# Antibody Fv variants against the restriction enzyme NspV

The target was NspV, a type II restriction enzyme from Nostoc sp.

Target sequence: TILTIEALRTEAAIFSAAESIHPEPLLYGVTDGKAVGTYIEQKFRLYLKEHYEFVQGNSASGIDFPGLLVDVKVTSIRQPQSSCPFKSARQKIFGLGYSLLIFVYDKIDNSTNRTATLNILHTIYVSAERTADFQMTRGIRNILANEGNKDDLIAFMSDRNLPVDEIEAGNVADEILRNPPMQGFLTISNALQWRLQYGRVIERAGQEDGILTVYRNNP

Starting Fv: VH: QVQLVESGGGVVQPGRSLRLSCTASGFTFSDYLMHWVRQAPAKGLEWVAVIWWDGSIKYYADSVKGRFTFSRDNSQDTLYLQLNSLRPEDTAVYYCARPPERMGLKYGAFDIWGQGTMVTVSS VL: AIRMTQSPSSFSASTGDRVTITCRASQDIRSYVAWYQQKSGKAPKFLIYYASTLQSGVPSRFSGSGSGTDFTLTINSLQSEDFATYYCQQYYGVPDTFGQGTRVEIT

Structure prediction before any mutation:
């Protein structure tokens, strides 16, 4: 069966429910979030592979589901963030260029039994147009609502230290005026790569178009 | 046809080393965690070690920790178990074993086993 | 580590007999128990998982039951090919552990 975004969401919910109660003894004592993330991503991909056909991505060159333009992110509830390669400063305004499927876990070790549970508290689908930075898009949308011009947009981007030169800032401002961005809901900060913070999408899932609750474990 | 084939067993003196191999075929090797399980002559089964898909994380039984090293080469579909400082109690048939590739209620059990390779440690 | 204690260690039975093998865990492991059959000179064969679910291709005369700490494997109407040693395994906690085995000999 050819994998669709709707099937991906349905299967992610089933996977999240099952993983939340299944013991993971091999994760007992594992403190590395990257290792936990790799474990979940691999299990989910293998879970889908049994019944679905899809183009698989790789970590070196792309996103996990390039045929669907979806990337999978796995993060802890205690610090729900991840990184991705910087491609363009435009991503803070217009979105990453792909959608996100985010698994948010709480790993609970039981030292008496020497086992662990990866309690998936939230699984969230964020459509590509909602993956832009919250503060950047809010400010831009406010400027547009108050009939601001190109110079106002350029000044705002400079004030927020958007990493663009003057020529690119002008091009981006022109693009904003032609195609106003939607409100984004990530927090995206500059580091060696983009740092994506998911606190707002966790809070707002199910309450905003394009930010969908796929699964929620409300203990 | 899904198959695991162990090799490298033999007879060695205490304190010596051996390197066991397990070659996989008939399935996508890099999709699986892999394990070693051993069985001393006329005895029961003892879990020895596990290795994650990319080799990044490994766990060992207390009886072999510090002496045995588990690795995998996904380009050759092969597992390796380096047995150092061998003792007579390490005498056993060594099996490589595969858990299921997907989550489910059987994930963590062993659905495919190799035929085993015999390691005998005696003076 | 979670200890798995199997009983009996061995016994003889006749074709047609009902055979019951028990396995006791030192701690609550819910239902994360597998059962294996091993014939002389062969690798173990996967029979049952999650205490009571038969693996595909396993004859229906085999059944498993239990949860928590006490588990059983039952063979209804023992066949000549069922002469083997049987092992339980817990896969709830690290490290994985097996029972010491039960040898079923056909008289």
């Amino acid at each position: 069966t050819i994998l669709t975004i709707e099937a991906l969401r349905t299967e992610a919910a089933i996977f999240s429910a099952a993983e939340s109660i299944h013991p993971e003894p091999l994760l007992y004592g594992v403190t590395d979030g990257k290792a936990v993330g790799t474990y979940i991503e691999q299990k989910f991909r293998l879970y889908l592979k049994e019944h679905y056909e899809f183009v698989q991505g790789n970590s070196a060159s792309g996103i996990d589901f390039p045929g669907l333009l979806v990337d999978v992110k796995v993060t802890s509830i205690r610090q729900p963030q991840s990184s991705c390669p910087f491609k363009s400063a435009r991503q803070k305004i217009f979105g990453l260029g792909y959608s996100l499927l985010i698994f948010v876990y709480d790993k609970i070790d039981n030292s008496t039994n020497r086992t662990a549970t990866l309690n998936i508290l939230h699984t969230i689908y964020v459509s590509a147009e909602r993956t832009a930075d919250f503060q950047m898009t809010r400010g831009i949308r406010n400027i547009l609502a108050n009939e601001g011009n190109k110079d106002d947009l350029i000044a705002f981007m400079s004030d927020r230290n958007l990493p663009v030169d003057e020529i690119e800032a002008g091009n981006v401002a022109d693009e904003i005026l032609r195609n106003p961005p939607m409100q984004g809901f990530l927090t995206i900060s500059n580091a060696l790569q983009w740092r994506l913070q998911y606190g707002r999408v966790i809070e707002r899932a199910g309450q905003e178009d394009g930010i969908l609750t796929v699964y929620r474990n409300n203990p | 046809q899904v198959q695991l084939v162990e090799s490298g067993g033999g007879v060695v003196q205490p304190g010596r080393s051996l390197r066991l191999s397990c070659t996989a075929s008939g399935f996508t090797f890099s999709d699986y965690l892999m394990h070693w399980v051993r069985q001393a002559p006329a005895k029961g089964l003892e879990w020895v070690a596990v290795i994650w898909w990319d080799g990044s994380i490994k766990y060992y039984a207390d009886s072999v920790k510090g002496r045995f090293t588990f690795s995998r080469d996904n380009s050759q579909d092969t597992l390796y178990l380096q047995l150092n400082s061998l003792r007579p109690e390490d005498t056993a048939v060594y099996y490589c074993a595969r858990p299921p590739e997907r989550m489910g209620l059987k994930y963590g059990a062993f659905d495919i086993w190799g035929q085993g390779t015999m390691v005998t440690v005696s003076s | 580590a979670i200890r798995m204690t199997q009983s009996p260690s061995s016994f003889s039975a006749s074709t047609g007999d009902r055979v019951t093998i028990t396995c006791r865990a030192s701690q609550d492991i819910r239902s994360y128990v597998a059962w294996y059959q091993q014939k002389s000179g062969k690798a173990p064969k996967f029979l049952i998982y999650y205490a009571s679910t038969l693996q595909s291709g396993v004859p229906s005369r085999f059944s498993g039951s239990g949860s928590g700490t006490d588990f059983t494997l039952t063979i209804n109407s023992l066949q000549s090919e069922d002469f083997a040693t049987y092992y339980c395994q817990q896969y709830y906690g690290v490290p994985d552990t097996f029972g010491q085995g039960t040898r079923v000999e056909i008289t």

The site comprised a largely helical surface from Ile14 to Glu50, including the loop around His22 and Pro23, and a neighboring segment from Asn113 to Thr115. Antibody residues are labeled HC (heavy chain) or LC (light chain) and numbered sequentially along each chain; unlabeled residues belong to NspV. Every structure and outcome here was computed, with nothing measured at the bench.

## 1. HC T28Q, I57F and G104L with LC G93A

In the starting parent sequence, HC Thr28 grazed Lys49, HC Ile57 rested on Val30, and the HC Gly104 backbone hydrogen-bonded to His22. LC Gly93 lightly contacted Pro25 and Asn113 through Thr115. The calculation strongly disfavored substituting all four.

No reliable pose emerged. Leucine may have crowded the space around HC position 104, but no single substitution could be blamed.

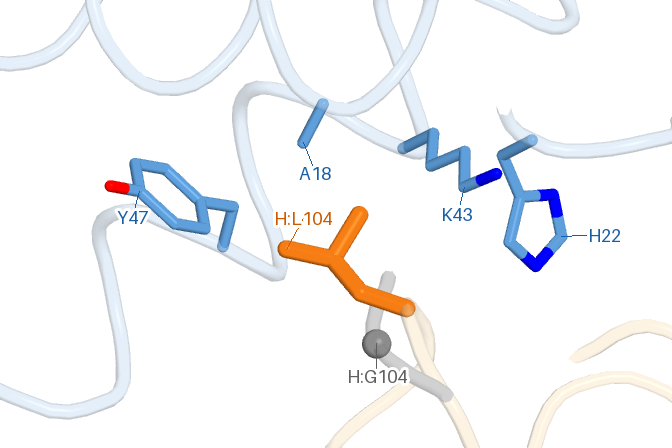
HC G104L is shown with the old residue in gray, the new in orange, and target Ala18, His22, Lys43 and Tyr47 in blue. Only one of the repeated predictions is pictured each time, with dashes for its possible hydrogen bonds; a bond that most other predictions lack is treated as absent in the text.

## 2. HC V50W and Y59A with LC Q27Y and Y92I

HC Val50 and HC Tyr59 had touched Leu26, the tyrosine also bonding to the Leu26 and Tyr28 backbones. LC Gln27 had hydrogen-bonded to Thr112 and Asn113, while LC Tyr92 covered Pro23, Asn113 and Thr115. Predicted affinity hardly moved, and the parent sequence stayed.

HC Ala59 lost contact, but HC Trp50 still met Leu26, LC Tyr27 lay against Thr112 and Asn113, and LC Ile92 kept Pro23 and a backbone bond to Thr115. Gains and losses may have canceled.

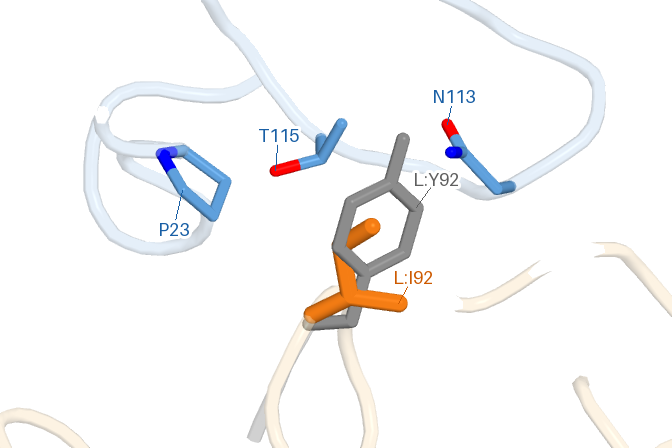
LC Y92I appears beside Pro23, Asn113 and Thr115.

## 3. HC W53L with LC G93T and V94E

This candidate replaced HC Trp53, which leaned on Tyr39 and Gln42, the lightly engaged LC Gly93, and LC Val94, which contacted Pro25, Tyr28 and Arg114. It was expected to reduce affinity sharply.

The Fv could not be placed with confidence. Lost aromatic packing and a charge beside Pro25 were both plausible causes.

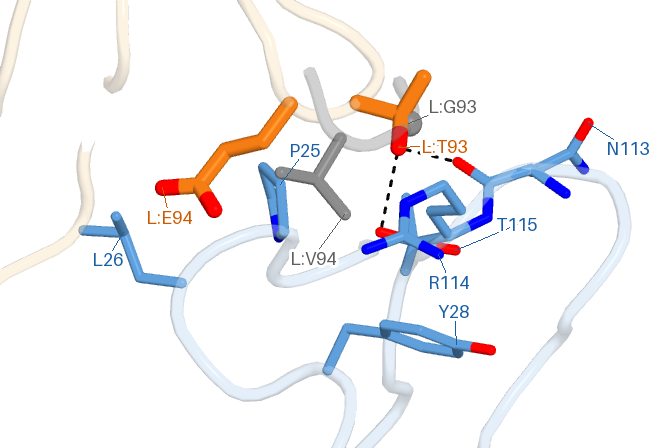
LC V94E and G93T are drawn with Pro25, Leu26, Tyr28, Asn113, Arg114 and Thr115.

## 4. HC E101L and L105P with LC G93S and D96F

HC Glu101 had only brushed Leu46, LC Gly93 was similarly marginal, and HC Leu105 and LC Asp96 had no stable partners. The calculation favored this candidate, which became the parent sequence.

In CDR-H3, HC Leu101 now packed against Leu46 and HC Pro105 against His22. In CDR-L3, LC Phe96 covered Pro25 and Leu26, LC Ser93 remained peripheral, and LC Val94 lost Tyr28. Exchanging carboxylates for hydrophobic groups beside nonpolar surface probably helped, although no substitution was tested alone.

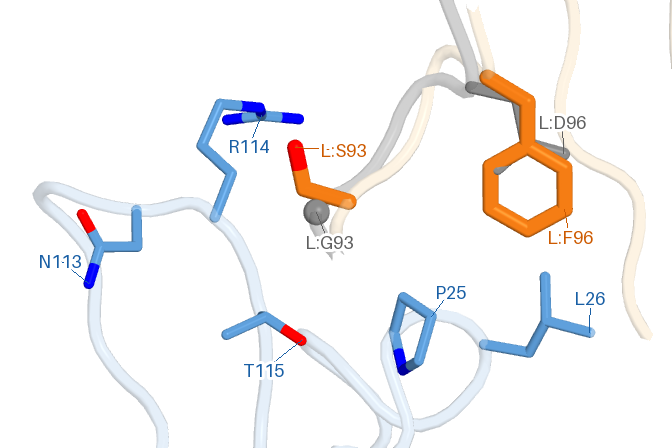
LC G93S and D96F appear with Pro25, Leu26, Asn113, Arg114 and Thr115.

## 5. HC L101E and P105L with LC S93G and V94E

Reversions removed HC Leu101 from Leu46, HC Pro105 from His22, and the peripheral LC Ser93, while glutamate replaced LC Val94 on Pro25. The combination was heavily disfavored by the calculation.

Without a credible pose, the cost of the reversions could not be separated from that of the new LC charge.

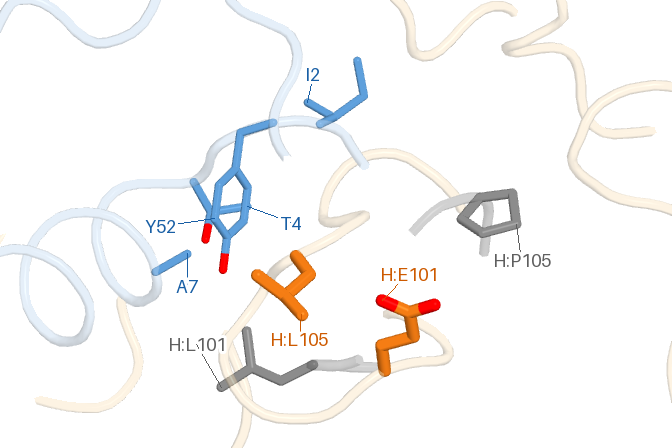
HC P105L and L101E are shown near Ile2, Thr4, Ala7 and Tyr52, with the old binder laid onto the new pose.

## 6. HC L101E and P105L with LC V94H

The same HC residues facing Leu46 and His22 were reverted, but LC Ser93 stayed and histidine replaced LC Val94 on Pro25. A large reduction in affinity was expected.

Again the pose was uncertain. Every candidate with a larger, polar residue at LC position 94 had fared this way, suggesting a preference for valine, though other substitutions always came along.

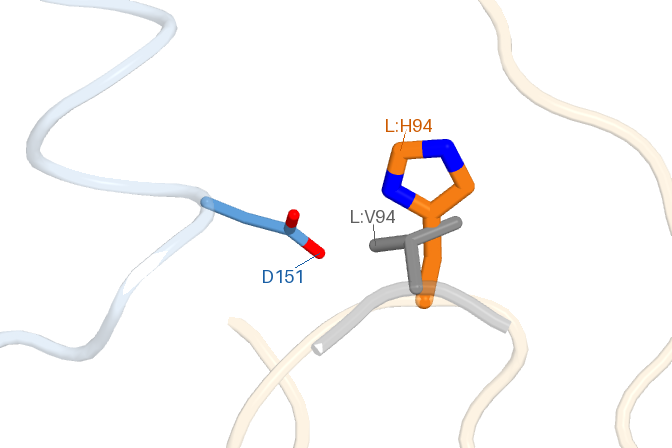
LC V94H is shown near Asp151, with the old binder superimposed on the new pose.

## 7. HC P99T

HC Pro99, near the base of CDR-H3, had made no lasting target contact. Threonine there was expected to enhance affinity and was carried forward.

HC Thr99 had no steady partner either, but HC Leu101 gained Tyr39, while HC Arg102 stopped packing against Glu50. Removing proline's backbone constraint may have let the loop settle better.

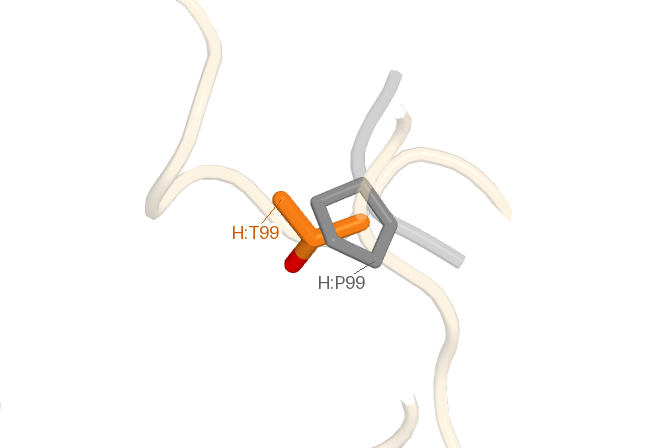
HC P99T is shown with no target residue close enough to draw.

## 8. LC Y50N

Asparagine replaced LC Tyr50, a CDR-L2 residue lying against His22. The calculation was essentially indifferent, so tyrosine stayed.

LC Asn50 and HC Pro105 both lacked the His22 contact, while the HC Gly104 backbone gained a hydrogen bond to that histidine, perhaps compensating.

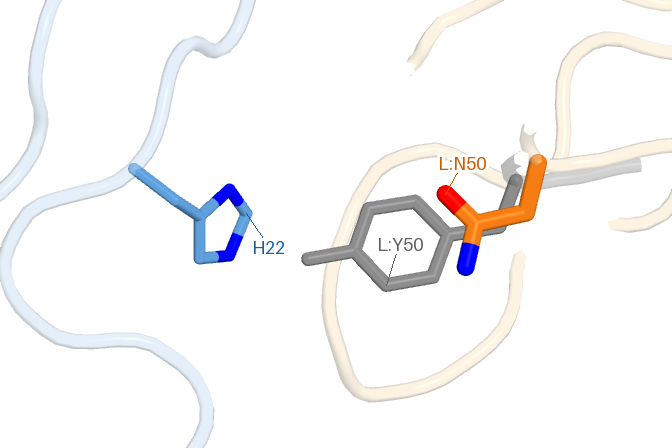
LC Y50N is drawn with His22.

## 9. HC L33V

HC Leu33 in CDR-H1 sat against Leu26. Shortening it to valine left expected affinity about level, and the parent sequence was retained.

Valine still reached Leu26, apparently well enough, although LC Phe96 no longer did.

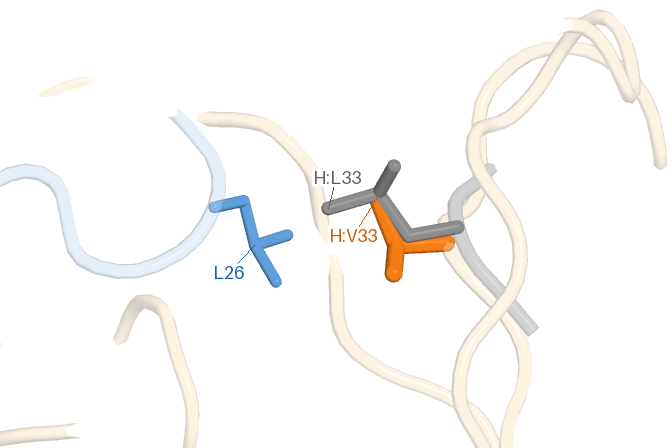
HC L33V appears beside Leu26.

## 10. HC L33F

The same leucine facing Leu26 was next enlarged to phenylalanine. The calculation neither favored nor disfavored the substitution, and it was not kept.

The ring reached both Leu26 and Tyr39, while contacts around His22 reshuffled. The position seemed to accept hydrophobic side chains of various sizes.

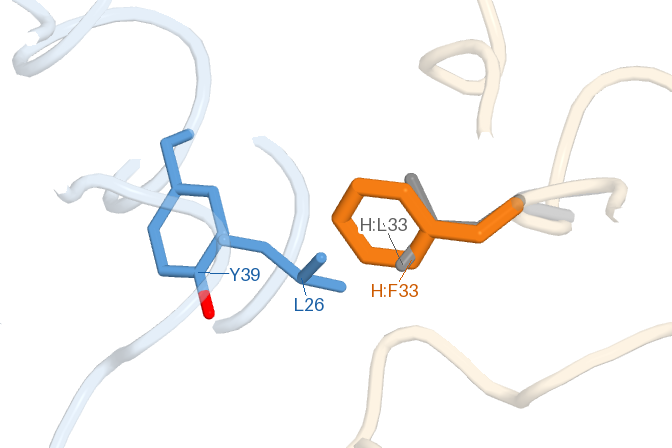
HC L33F appears with Leu26 and Tyr39.

## 11. LC Y91V

LC Tyr91 in CDR-L3 had only skimmed Pro25. Valine was slightly favored by the calculation and entered the parent sequence.

Its own contact stayed marginal. Elsewhere, the backbones of HC Arg102 and HC Gly104 gained hydrogen bonds to Lys43 and His22, respectively, while the arginine's salt bridge to Glu50 and some LC contacts with His22 disappeared. The small benefit was probably indirect.

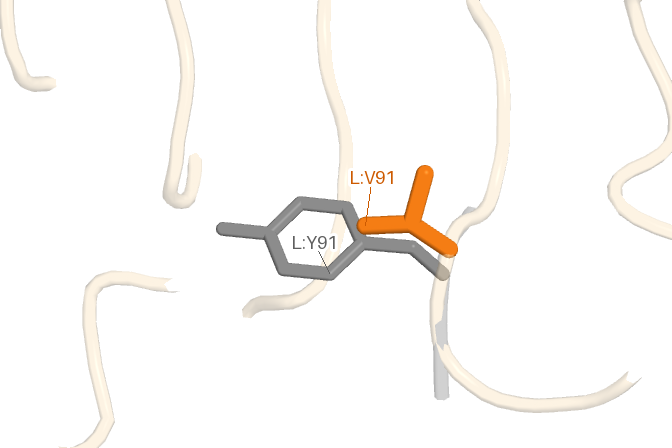
LC Y91V is shown with no target residue within drawing range.

## 12. HC M103Y

HC Met103 in CDR-H3 had nestled among Phe15, Ala18, Glu19 and Tyr47. Tyrosine was expected to reduce affinity, and methionine remained.

The ring kept those partners except Glu19, which also lost its bond to the HC Gly104 backbone. A flexible side chain likely fitted between these helices better than a rigid ring.

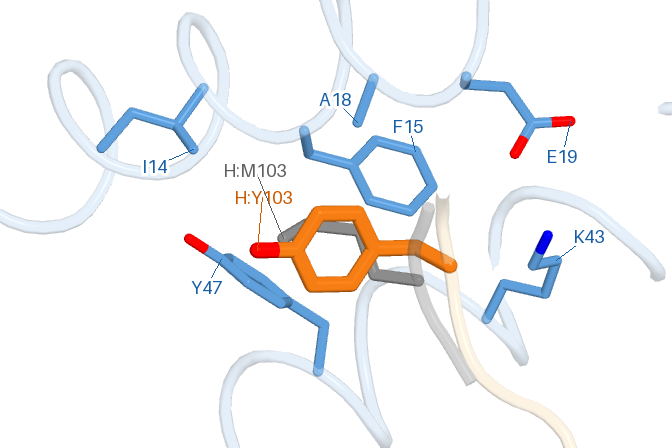
HC M103Y is drawn among Ile14, Phe15, Ala18, Glu19, Lys43 and Tyr47.

## 13. HC R102Q

HC Arg102 had hydrogen-bonded to Lys43 through its backbone. The calculation strongly disfavored glutamine here.

HC Gln102 made only glancing contact with Lys43 and Glu50. HC Gly104 lost its bonds to Glu19 and His22, and HC Trp52 its bond to Leu26, although HC Tyr107 gained Glu24 and Tyr39. Arginine may have positioned the loop, possibly through attraction toward Glu50, but its direct contact did not explain so large an effect.

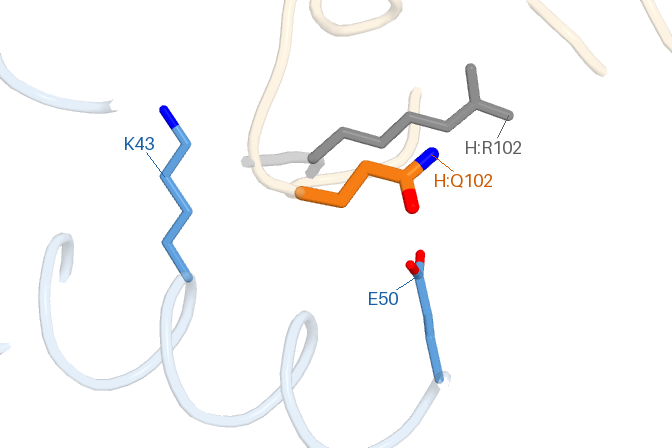
HC R102Q appears with Lys43 and Glu50.

## 14. LC Y92H

LC Tyr92 had covered Pro23, Asn113 and Thr115, hydrogen-bonding to the latter two. With histidine, expected affinity was about unchanged, and the parent sequence stood.

LC His92 merely brushed Pro23, Pro25 and Thr115. The contacts did not explain this tolerance, though it echoed the isoleucine in candidate 2.

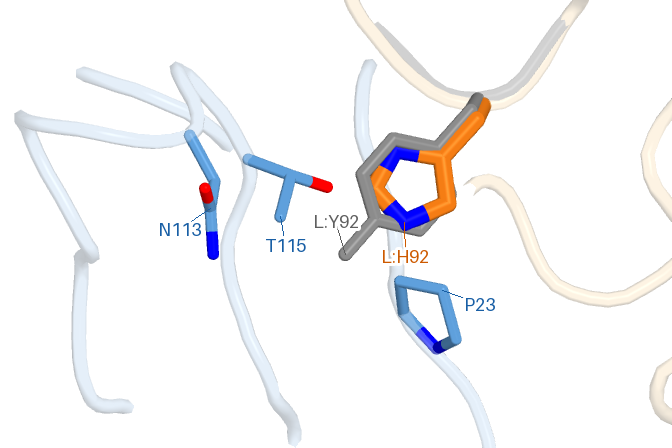
LC Y92H is drawn beside Pro23, Asn113 and Thr115.

## The final design and what NspV wanted

Candidate 11 was the best overall, with a confident modelled interface and a large expected enhancement in affinity over the start. It carried HC P99T, E101L and L105P with LC Y91V, G93S and D96F.

Final Fv: VH: QVQLVESGGGVVQPGRSLRLSCTASGFTFSDYLMHWVRQAPAKGLEWVAVIWWDGSIKYYADSVKGRFTFSRDNSQDTLYLQLNSLRPEDTAVYYCARTPLRMGPKYGAFDIWGQGTMVTVSS VL: AIRMTQSPSSFSASTGDRVTITCRASQDIRSYVAWYQQKSGKAPKFLIYYASTLQSGVPSRFSGSGSGTDFTLTINSLQSEDFATYYCQQVYSVPFTFGQGTRVEIT

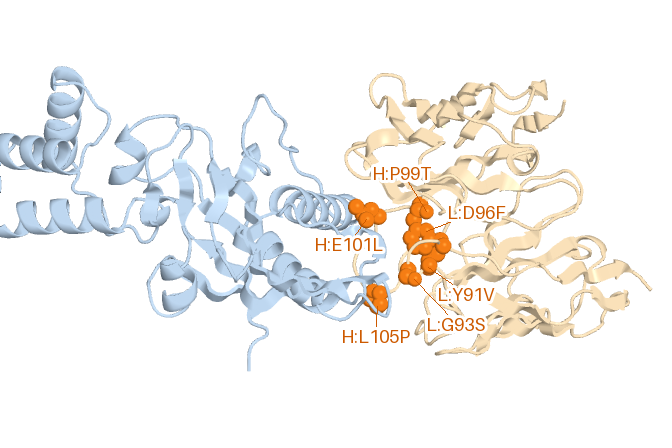
The final complex shows NspV in pale blue and the Fv in pale orange, with side chains that differ from the start as orange spheres.

The predictions favored hydrophobic coverage of the site. HC Leu101 lay along the helix from Tyr39 to Leu46, HC Pro105 met His22, and LC Phe96 covered Pro25 and Leu26, all introduced together with LC Ser93. HC Trp52 and HC Trp53 supplied aromatic packing around Tyr39, though neither was tested alone. Single substitutions supported arginine at HC 102, flexible methionine at HC 103, threonine over proline at HC 99 and, slightly, valine at LC 91. HC 33, LC 50 and LC 92 tolerated the replacements tried.

The predictions argued most directly against glutamine at HC 102 and tyrosine at HC 103. Less certainly, since these came in combinations, they warned against adding bulk at HC Gly104, shrinking HC Trp53, or replacing LC Val94 with a charged or polar side chain.